User: How can a small protein grip an exposed strand, whose backbone needs hydrogen bonds, while also suiting the greasy and charged side chains around it? My target is a bacterial arginine repressor, and my binder has 67 residues.

Target: MKNRRHEAILEIITEQPVATQELLITLLGERGIKTTQATLSRDIQQLSLVKQRDENGVYRYSLPAAAAAEKSLFEEAVISVDYAMNTIVLKCRAGMAQGTCAAIDSVEHQGIVGTIAGDDTIFILVRSEADAKKLSKKFRSELFPRR

Starting binder: RRRLRSLSFFASGRVGGRRESVRLRVPYDPDESFREPAREMARQLRARGFSREDAQAIADLAARLAQ

Modelled complex:
């Protein structure tokens, strides 16, 4: 479940380089979100943020999937969505399926029996083909928004 | 010559109204069938409270990932 503070954190670190929790607290405060360093430390862990050098060599907080954090980890990791019968198939970039699966697991999706992830593939088991089709369509709209 | 290895999987689902997540490590010999590893995976899932049917279905999907 995303919350308002988590969304603001992701927006801020995308808009500008942030290398310290103190700066992030200040920038959140400018947006009307008061927090503490202890709370922010937990948020960083929950969002899986890391400090990495970007393409210009500047250390900054970012999502672990890539140096650029302009998109959600889910959008960056998942290459395709399909389904067969009662199984949804997500193809991911190499090595990213298990982390992406954990992110999917952190969000309540009605009807999921279970999920399993290897290196580059996630299977999501649901009870019926109708459920698989519906959930696949939802994932596609979230990952590949067009008009 | 045989090559012994293990495979890791991340499995998740709801059991009794609560979310269960587990990393599964199973022995895997690429020159042998995945039947014994799949049975072990199903046993581990049932130990976590998954139904026999759900544990088997998840283990079958893992077998497809191993191929």

Expert: The binder's first strand pairs with the target backbone at Thr115 and Ala117. Its second helix covers the target's hydrophobic Ile116, Phe123 and Leu125, while its sheet faces a target helix bearing Gln98 and Asp105. All structures and outcomes here are computed predictions, untested by experiment. Positions up to 67 refer to the binder and higher ones to the target. The reference is the best design so far, initially your starting binder.

User: Does S12N+L65S push affinity up or down?

Expert: Down, by prediction. In the reference, strand residue Ser12 hydrogen-bonds to Asp105 and pairs with Thr115, while helix residue Leu65 covers Ile116, Ala117, Thr121 and Phe123. The mutant cannot be placed reliably, so either substitution could be responsible.

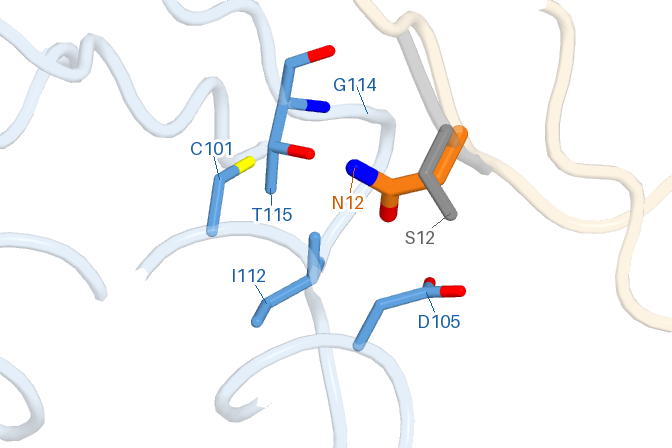
S12N overlaid on the reference pose near Asp105 and Thr115, with the old side chain gray, the new one orange and target residues blue. These views use one predicted model apiece and draw its polar contacts as dashes; the text follows the consensus of the predictions, so the two can differ.

User: I need a binder at least as good as the reference. Does A62M clear that bar?

Expert: No, it is predicted to fall short. Ala62, on the second helix, rests against Ile116. The mutant's placement is uncertain, but methionine may be too long for that space.

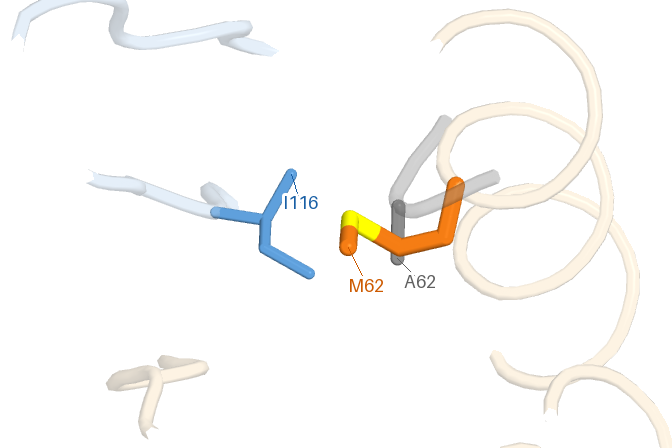
A62M overlaid on the reference pose beside Ile116.

User: Does F9M+G13Y+D54W strengthen or weaken the complex?

Expert: It is predicted to weaken it greatly. On the first strand, Phe9 contacts Ile116 and Gly13 skims Val113 and Gly114. On the helix, Asp54 forms a salt bridge with Arg127, which tryptophan cannot do. With no dependable pose, the causes remain entangled.

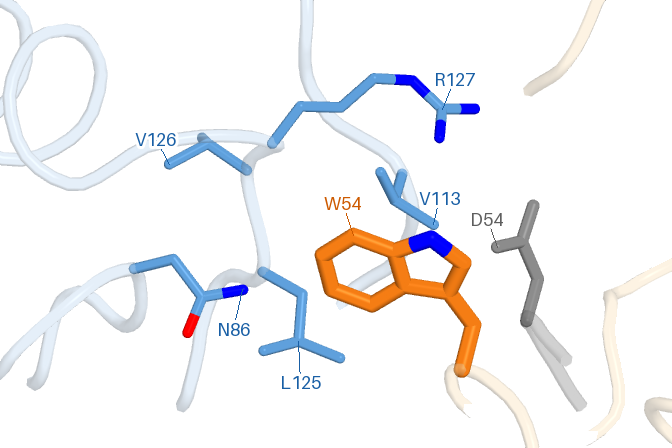
D54W near Val113, Leu125 and Arg127.

User: Predict the effect of G13L+R14K+L65Q on complex formation.

Expert: It is predicted to be disfavoured. The mutant adds bulk at Gly13, shortens the side chain that pairs with Glu108, and makes the hydrophobic Leu65 polar. Its binding mode is unresolved, and no single substitution can be blamed.

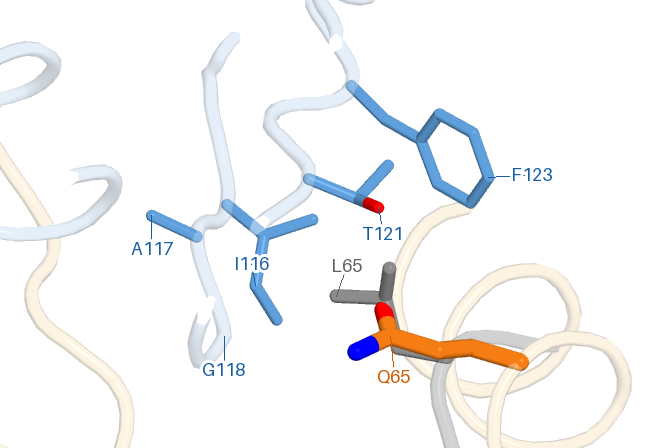
L65Q overlaid on the reference pose near Ile116, Thr121 and Phe123.

User: Would L61F+L65W bind better or worse than the reference?

Expert: Worse, in the prediction. Leu61 nestles among Thr87, Ile116, Phe123 and Leu125, with Leu65 one helical turn along. Aromatic rings might crowd this patch, though no trustworthy pose shows it.

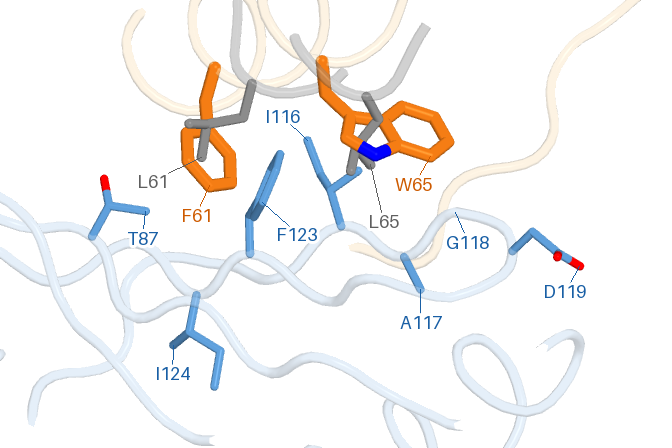
L61F+L65W near Thr87, Ile116 and Phe123.

User: Compare L61F alone with the reference: which binds more tightly?

Expert: The reference is predicted to, by a wide margin. Again the pose is uncertain, but this isolates position 61, where a rigid ring probably fits poorly in leucine's place. The contacts do not explain why the mutant that also has Trp65 suffers less.

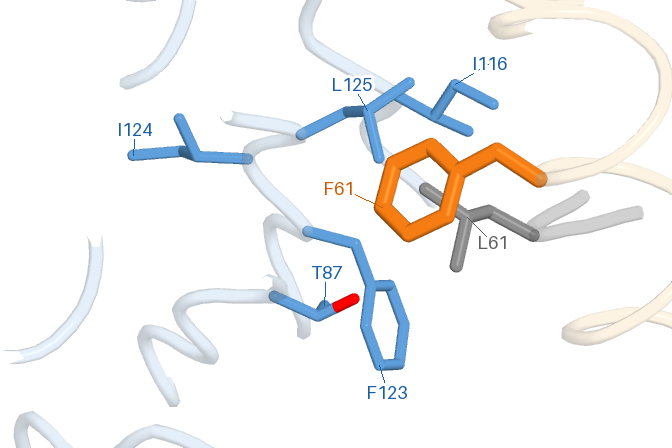
L61F near Thr87, Ile116, Phe123 and Leu125.

User: Which way does I58L move affinity?

Expert: Up, by prediction. On the second helix, Ile58 touches only Ile116, whereas Leu58 also reaches Gly114 and Leu125. Branching farther from the backbone seems to improve its reach, although Leu61 and Leu65 lose Ile116 and Phe10 loses Ala102. This mutant becomes the reference.

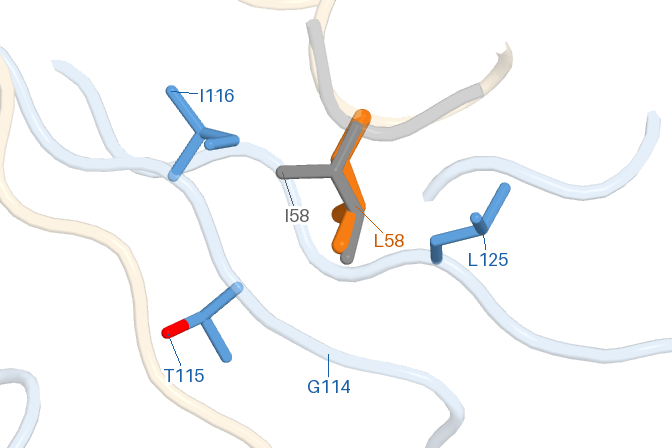
I58L beside Gly114, Ile116 and Leu125.

User: Is F10R+L65Q at least as good as the reference?

Expert: Yes, and it is predicted to surpass it. Strand residue Phe10 lies against Gln98 and Cys101. Arg10 lies along Gln98 and Ala102, keeps the backbone pairing with Ala117, and adds a salt bridge to Asp105. Gln65 retains leucine's contacts with Thr121 and Phe123 while hydrogen-bonding to the backbone of Ile116, Gly118 and Thr121. Arg23, meanwhile, loses its bond to Gln98.

Either substitution could drive the gain, and since L65Q also appears in an earlier losing mutant, context matters. Both are carried forward.

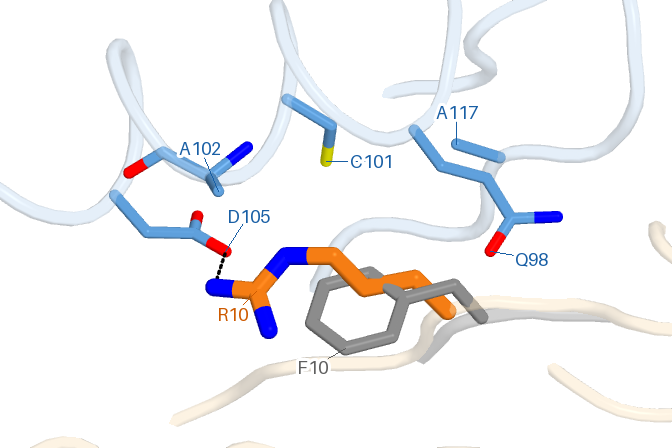
F10R near Gln98, Ala102 and Asp105.

User: Does R23Y strengthen or weaken the complex?

Expert: It is predicted to strengthen it. Arg23, on the second strand, now has no lasting target contact, and tyrosine only grazes Gln98, so the contacts do not explain the gain. Tyr23 joins the reference.

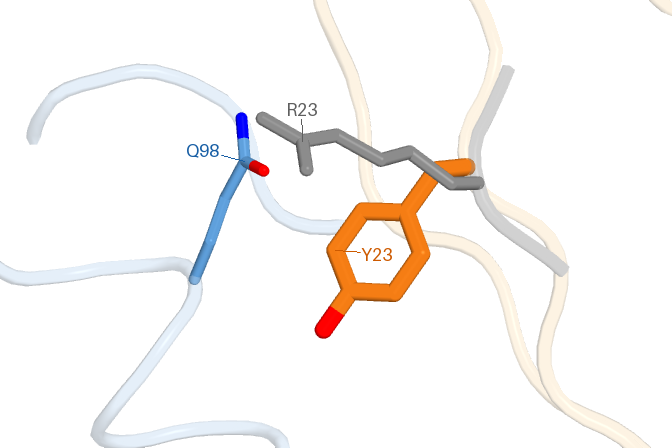
R23Y beside Gln98.

User: What does L58I do to complex formation?

Expert: It is predicted to disfavour it. Leu58 now spans Gly114, Thr115 and Ile116, while isoleucine retreats to Ile116 alone. Leucine thus wins in both backgrounds, which suggests that shape matters here, since the two are similarly hydrophobic.

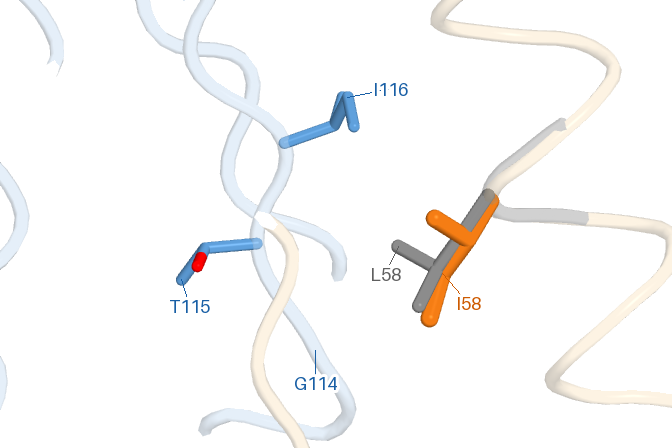
L58I beside Gly114, Thr115 and Ile116.

User: Would L61V bind better or worse?

Expert: Far worse, according to the prediction. Valine keeps Thr87 and Phe123 but misses Ile116. Ala62 also loses Ile116, and Gln65 loses its bonds to Ile116 and Gly118, although Met41 gains contact with Ile116. Position 61 appears to need a close fit, with valine too short and phenylalanine too bulky.

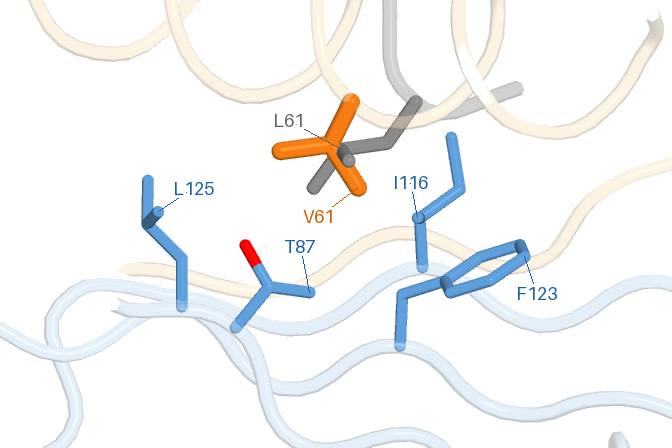
L61V near Thr87, Ile116 and Phe123.

User: Which binds more tightly, S8D+R19E+A62G or the reference?

Expert: The reference, as modelled. Asp8 preserves the backbone bond from position 8 to Gln98. On the second strand, however, Arg19 lies against Asp105, and glutamate puts a like charge there. Gly62 only brushes Ile116, and Leu61 loses it. Repulsion and looser packing are both plausible causes.

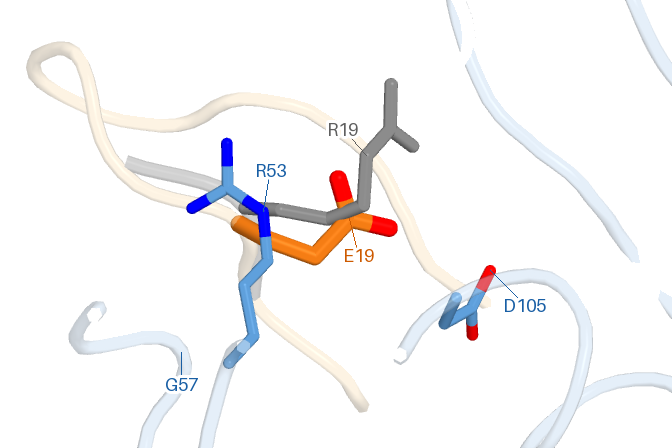
R19E near Asp105, with the old binder overlaid on the new pose.

User: Does R35E push affinity up or down?

Expert: Neither direction, the prediction suggests. Position 35, on the first helix, makes no persistent target contact with either side chain, which probably explains why reversing its charge matters so little. Arg35 stays.

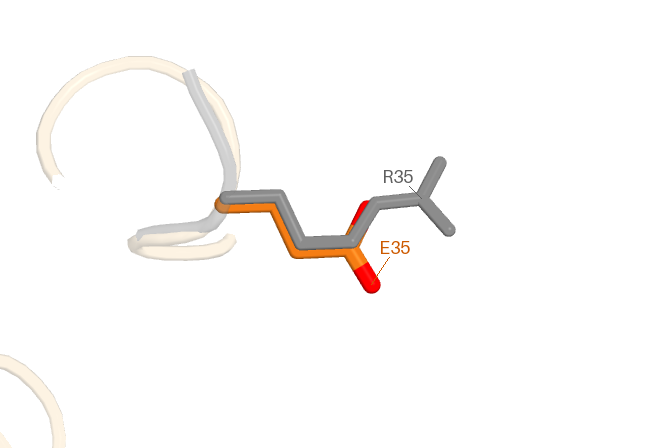
R35E, with no target residue close enough to be drawn.

User: Does S8H+A62L at least match the reference?

Expert: No, it is predicted to fall far short. His8 keeps the backbone bond to Gln98, but Leu62 makes less contact with Ile116 than alanine does. Phe9 loses Ile116, and Gln65 loses its bonds to Ile116 and Gly118, despite new contacts elsewhere. As with Met62, extra bulk may displace the helix, though His8 could contribute.

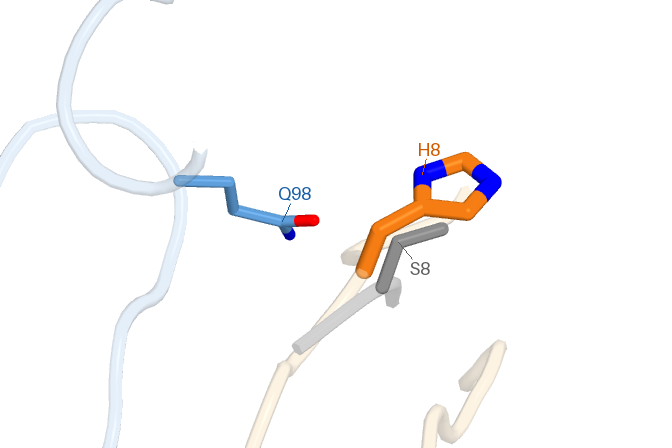
S8H beside Gln98.

User: Does R10Q+L61F strengthen or weaken the complex?

Expert: It is predicted to weaken it sharply, leaving no credible pose. Glutamine lacks the charge for Arg10's salt bridge to Asp105, and phenylalanine replaces Leu61 against Ile116 and Phe123. L61F is very damaging on its own in the starting binder, so this says little about Gln10.

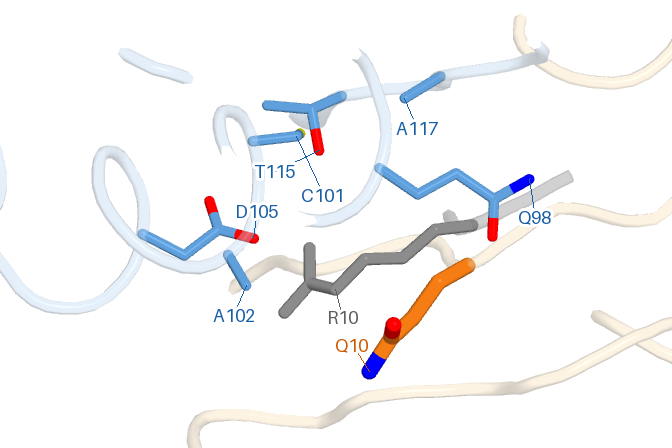
R10Q overlaid on the reference pose near Gln98, Ala102 and Asp105.

User: How does G13A+Y23I+R25P affect complex formation?

Expert: It is predicted to favour it. Ala13 skims Val113 and Gly114 as glycine does, Ile23 grazes Gln98 as tyrosine does, and position 25, on the second strand, stays clear of the target. Elsewhere, Ser8 gains a side-chain bond to Gln98, Met41 meets Ile116 and Leu58 loses it. The substitutions may subtly stiffen or reposition the sheet, but none can be credited individually. All three enter the reference.

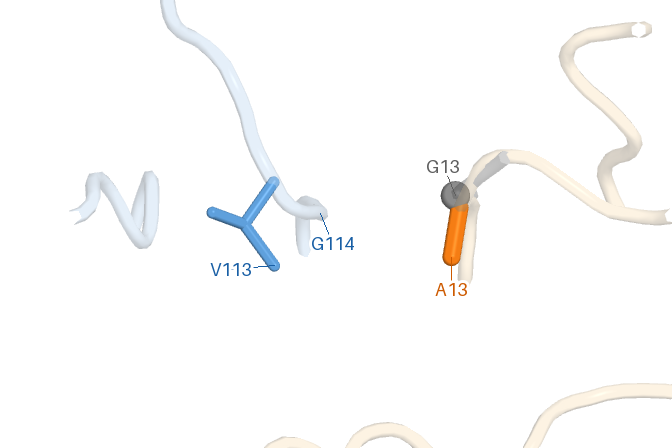
G13A beside Val113 and Gly114.

User: Would I23V bind better or worse?

Expert: Neither; it is predicted to be about the same. Both branched side chains suit a strand and only brush Gln98, so the extra methyl group seems dispensable. Ile23 stays.

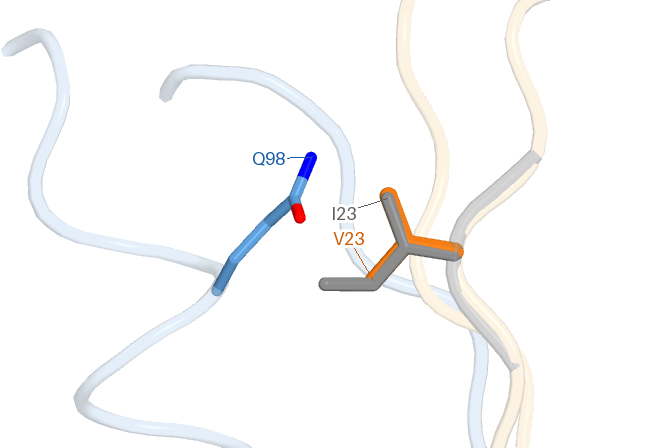
I23V beside Gln98.

User: Between S8T+R10S+A13R and the reference, which binds more tightly?

Expert: The reference, by a large predicted margin. Thr8 keeps the backbone bond to Gln98 but loses the side-chain one. Ser10 still pairs with Ala117 but gives up Ala102 and the Asp105 salt bridge, while Arg13 only skims Val113 and Gly114. New salt bridges from Arg19 to Asp105 and Asp54 to Arg127 do not rescue the mutant. Losing Arg10 is a plausible cause, though it is not isolated.

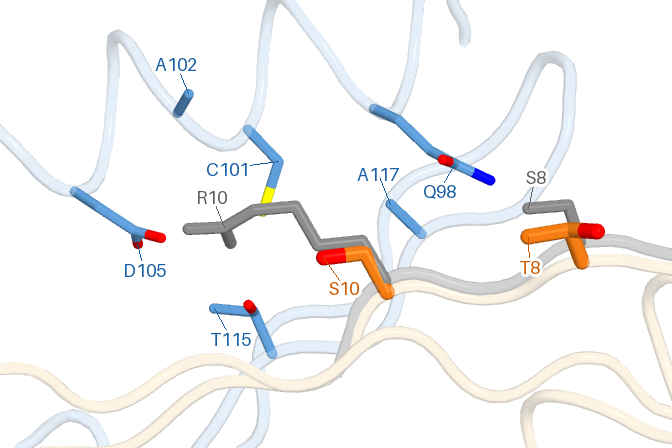
S8T+R10S near Gln98, Ala102 and Asp105.

User: Does M41L+Q65I move affinity up or down?

Expert: Neither, by prediction. On the first helix, Leu41 loses methionine's contact with Ile116. Ile65 trades glutamine's hydrogen bonds for nonpolar contact with Ile116 and Ala117, while still touching Thr121 and Phe123. Arg10 also gains Cys101, and Leu58 regains Ile116. These changes may offset one another, and the reference stands.

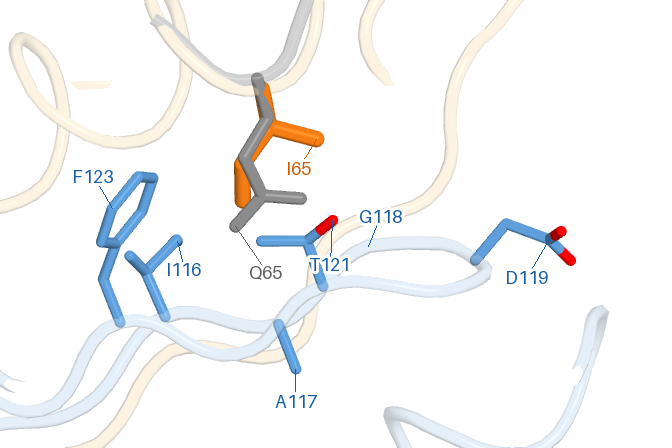
Q65I near Ile116, Ala117, Thr121 and Phe123.

User: Which design is best overall?

Expert: The one carrying F10R+G13A+R23I+R25P+I58L+L65Q, which is predicted to bind far better than the starting binder, with a confidently modelled interface.

Final binder: RRRLRSLSFRASARVGGRRESVILPVPYDPDESFREPAREMARQLRARGFSREDAQALADLAARQAQ

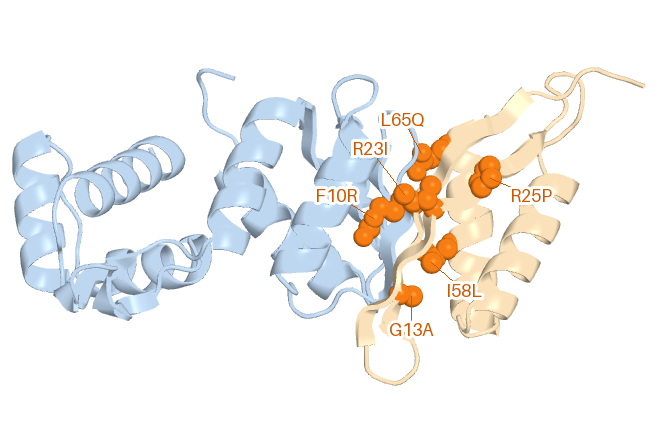
The final complex, with the target pale blue, the binder pale orange and side chains that differ from the start as orange spheres.

User: What does this target want from a binder?

Expert: The predictions favour a strand that pairs with the target's Ala117 and Thr115 through binder positions 10 and 12. Around it, the best design has Ser8 bonding to Gln98, Phe9 against Ile116, and Arg10, Ser12 and Arg19 meeting Asp105, although these side chains are varied only in combinations.

The clearest preferences lie on the second helix: leucine at 58 to reach Gly114, leucine at 61 to fit against Ile116 and Phe123, and a small alanine at 62 over Ile116. Position 65 appears to accept either glutamine that bonds to the target backbone or a hydrophobic isoleucine. At the periphery, position 23 takes isoleucine or valine, and 35 tolerates either charge.

The predictions argue against isoleucine at 58, phenylalanine or valine at 61, and long side chains at 62. More tentatively, they discourage bulk at 13 and negative charge facing the target's Asp105.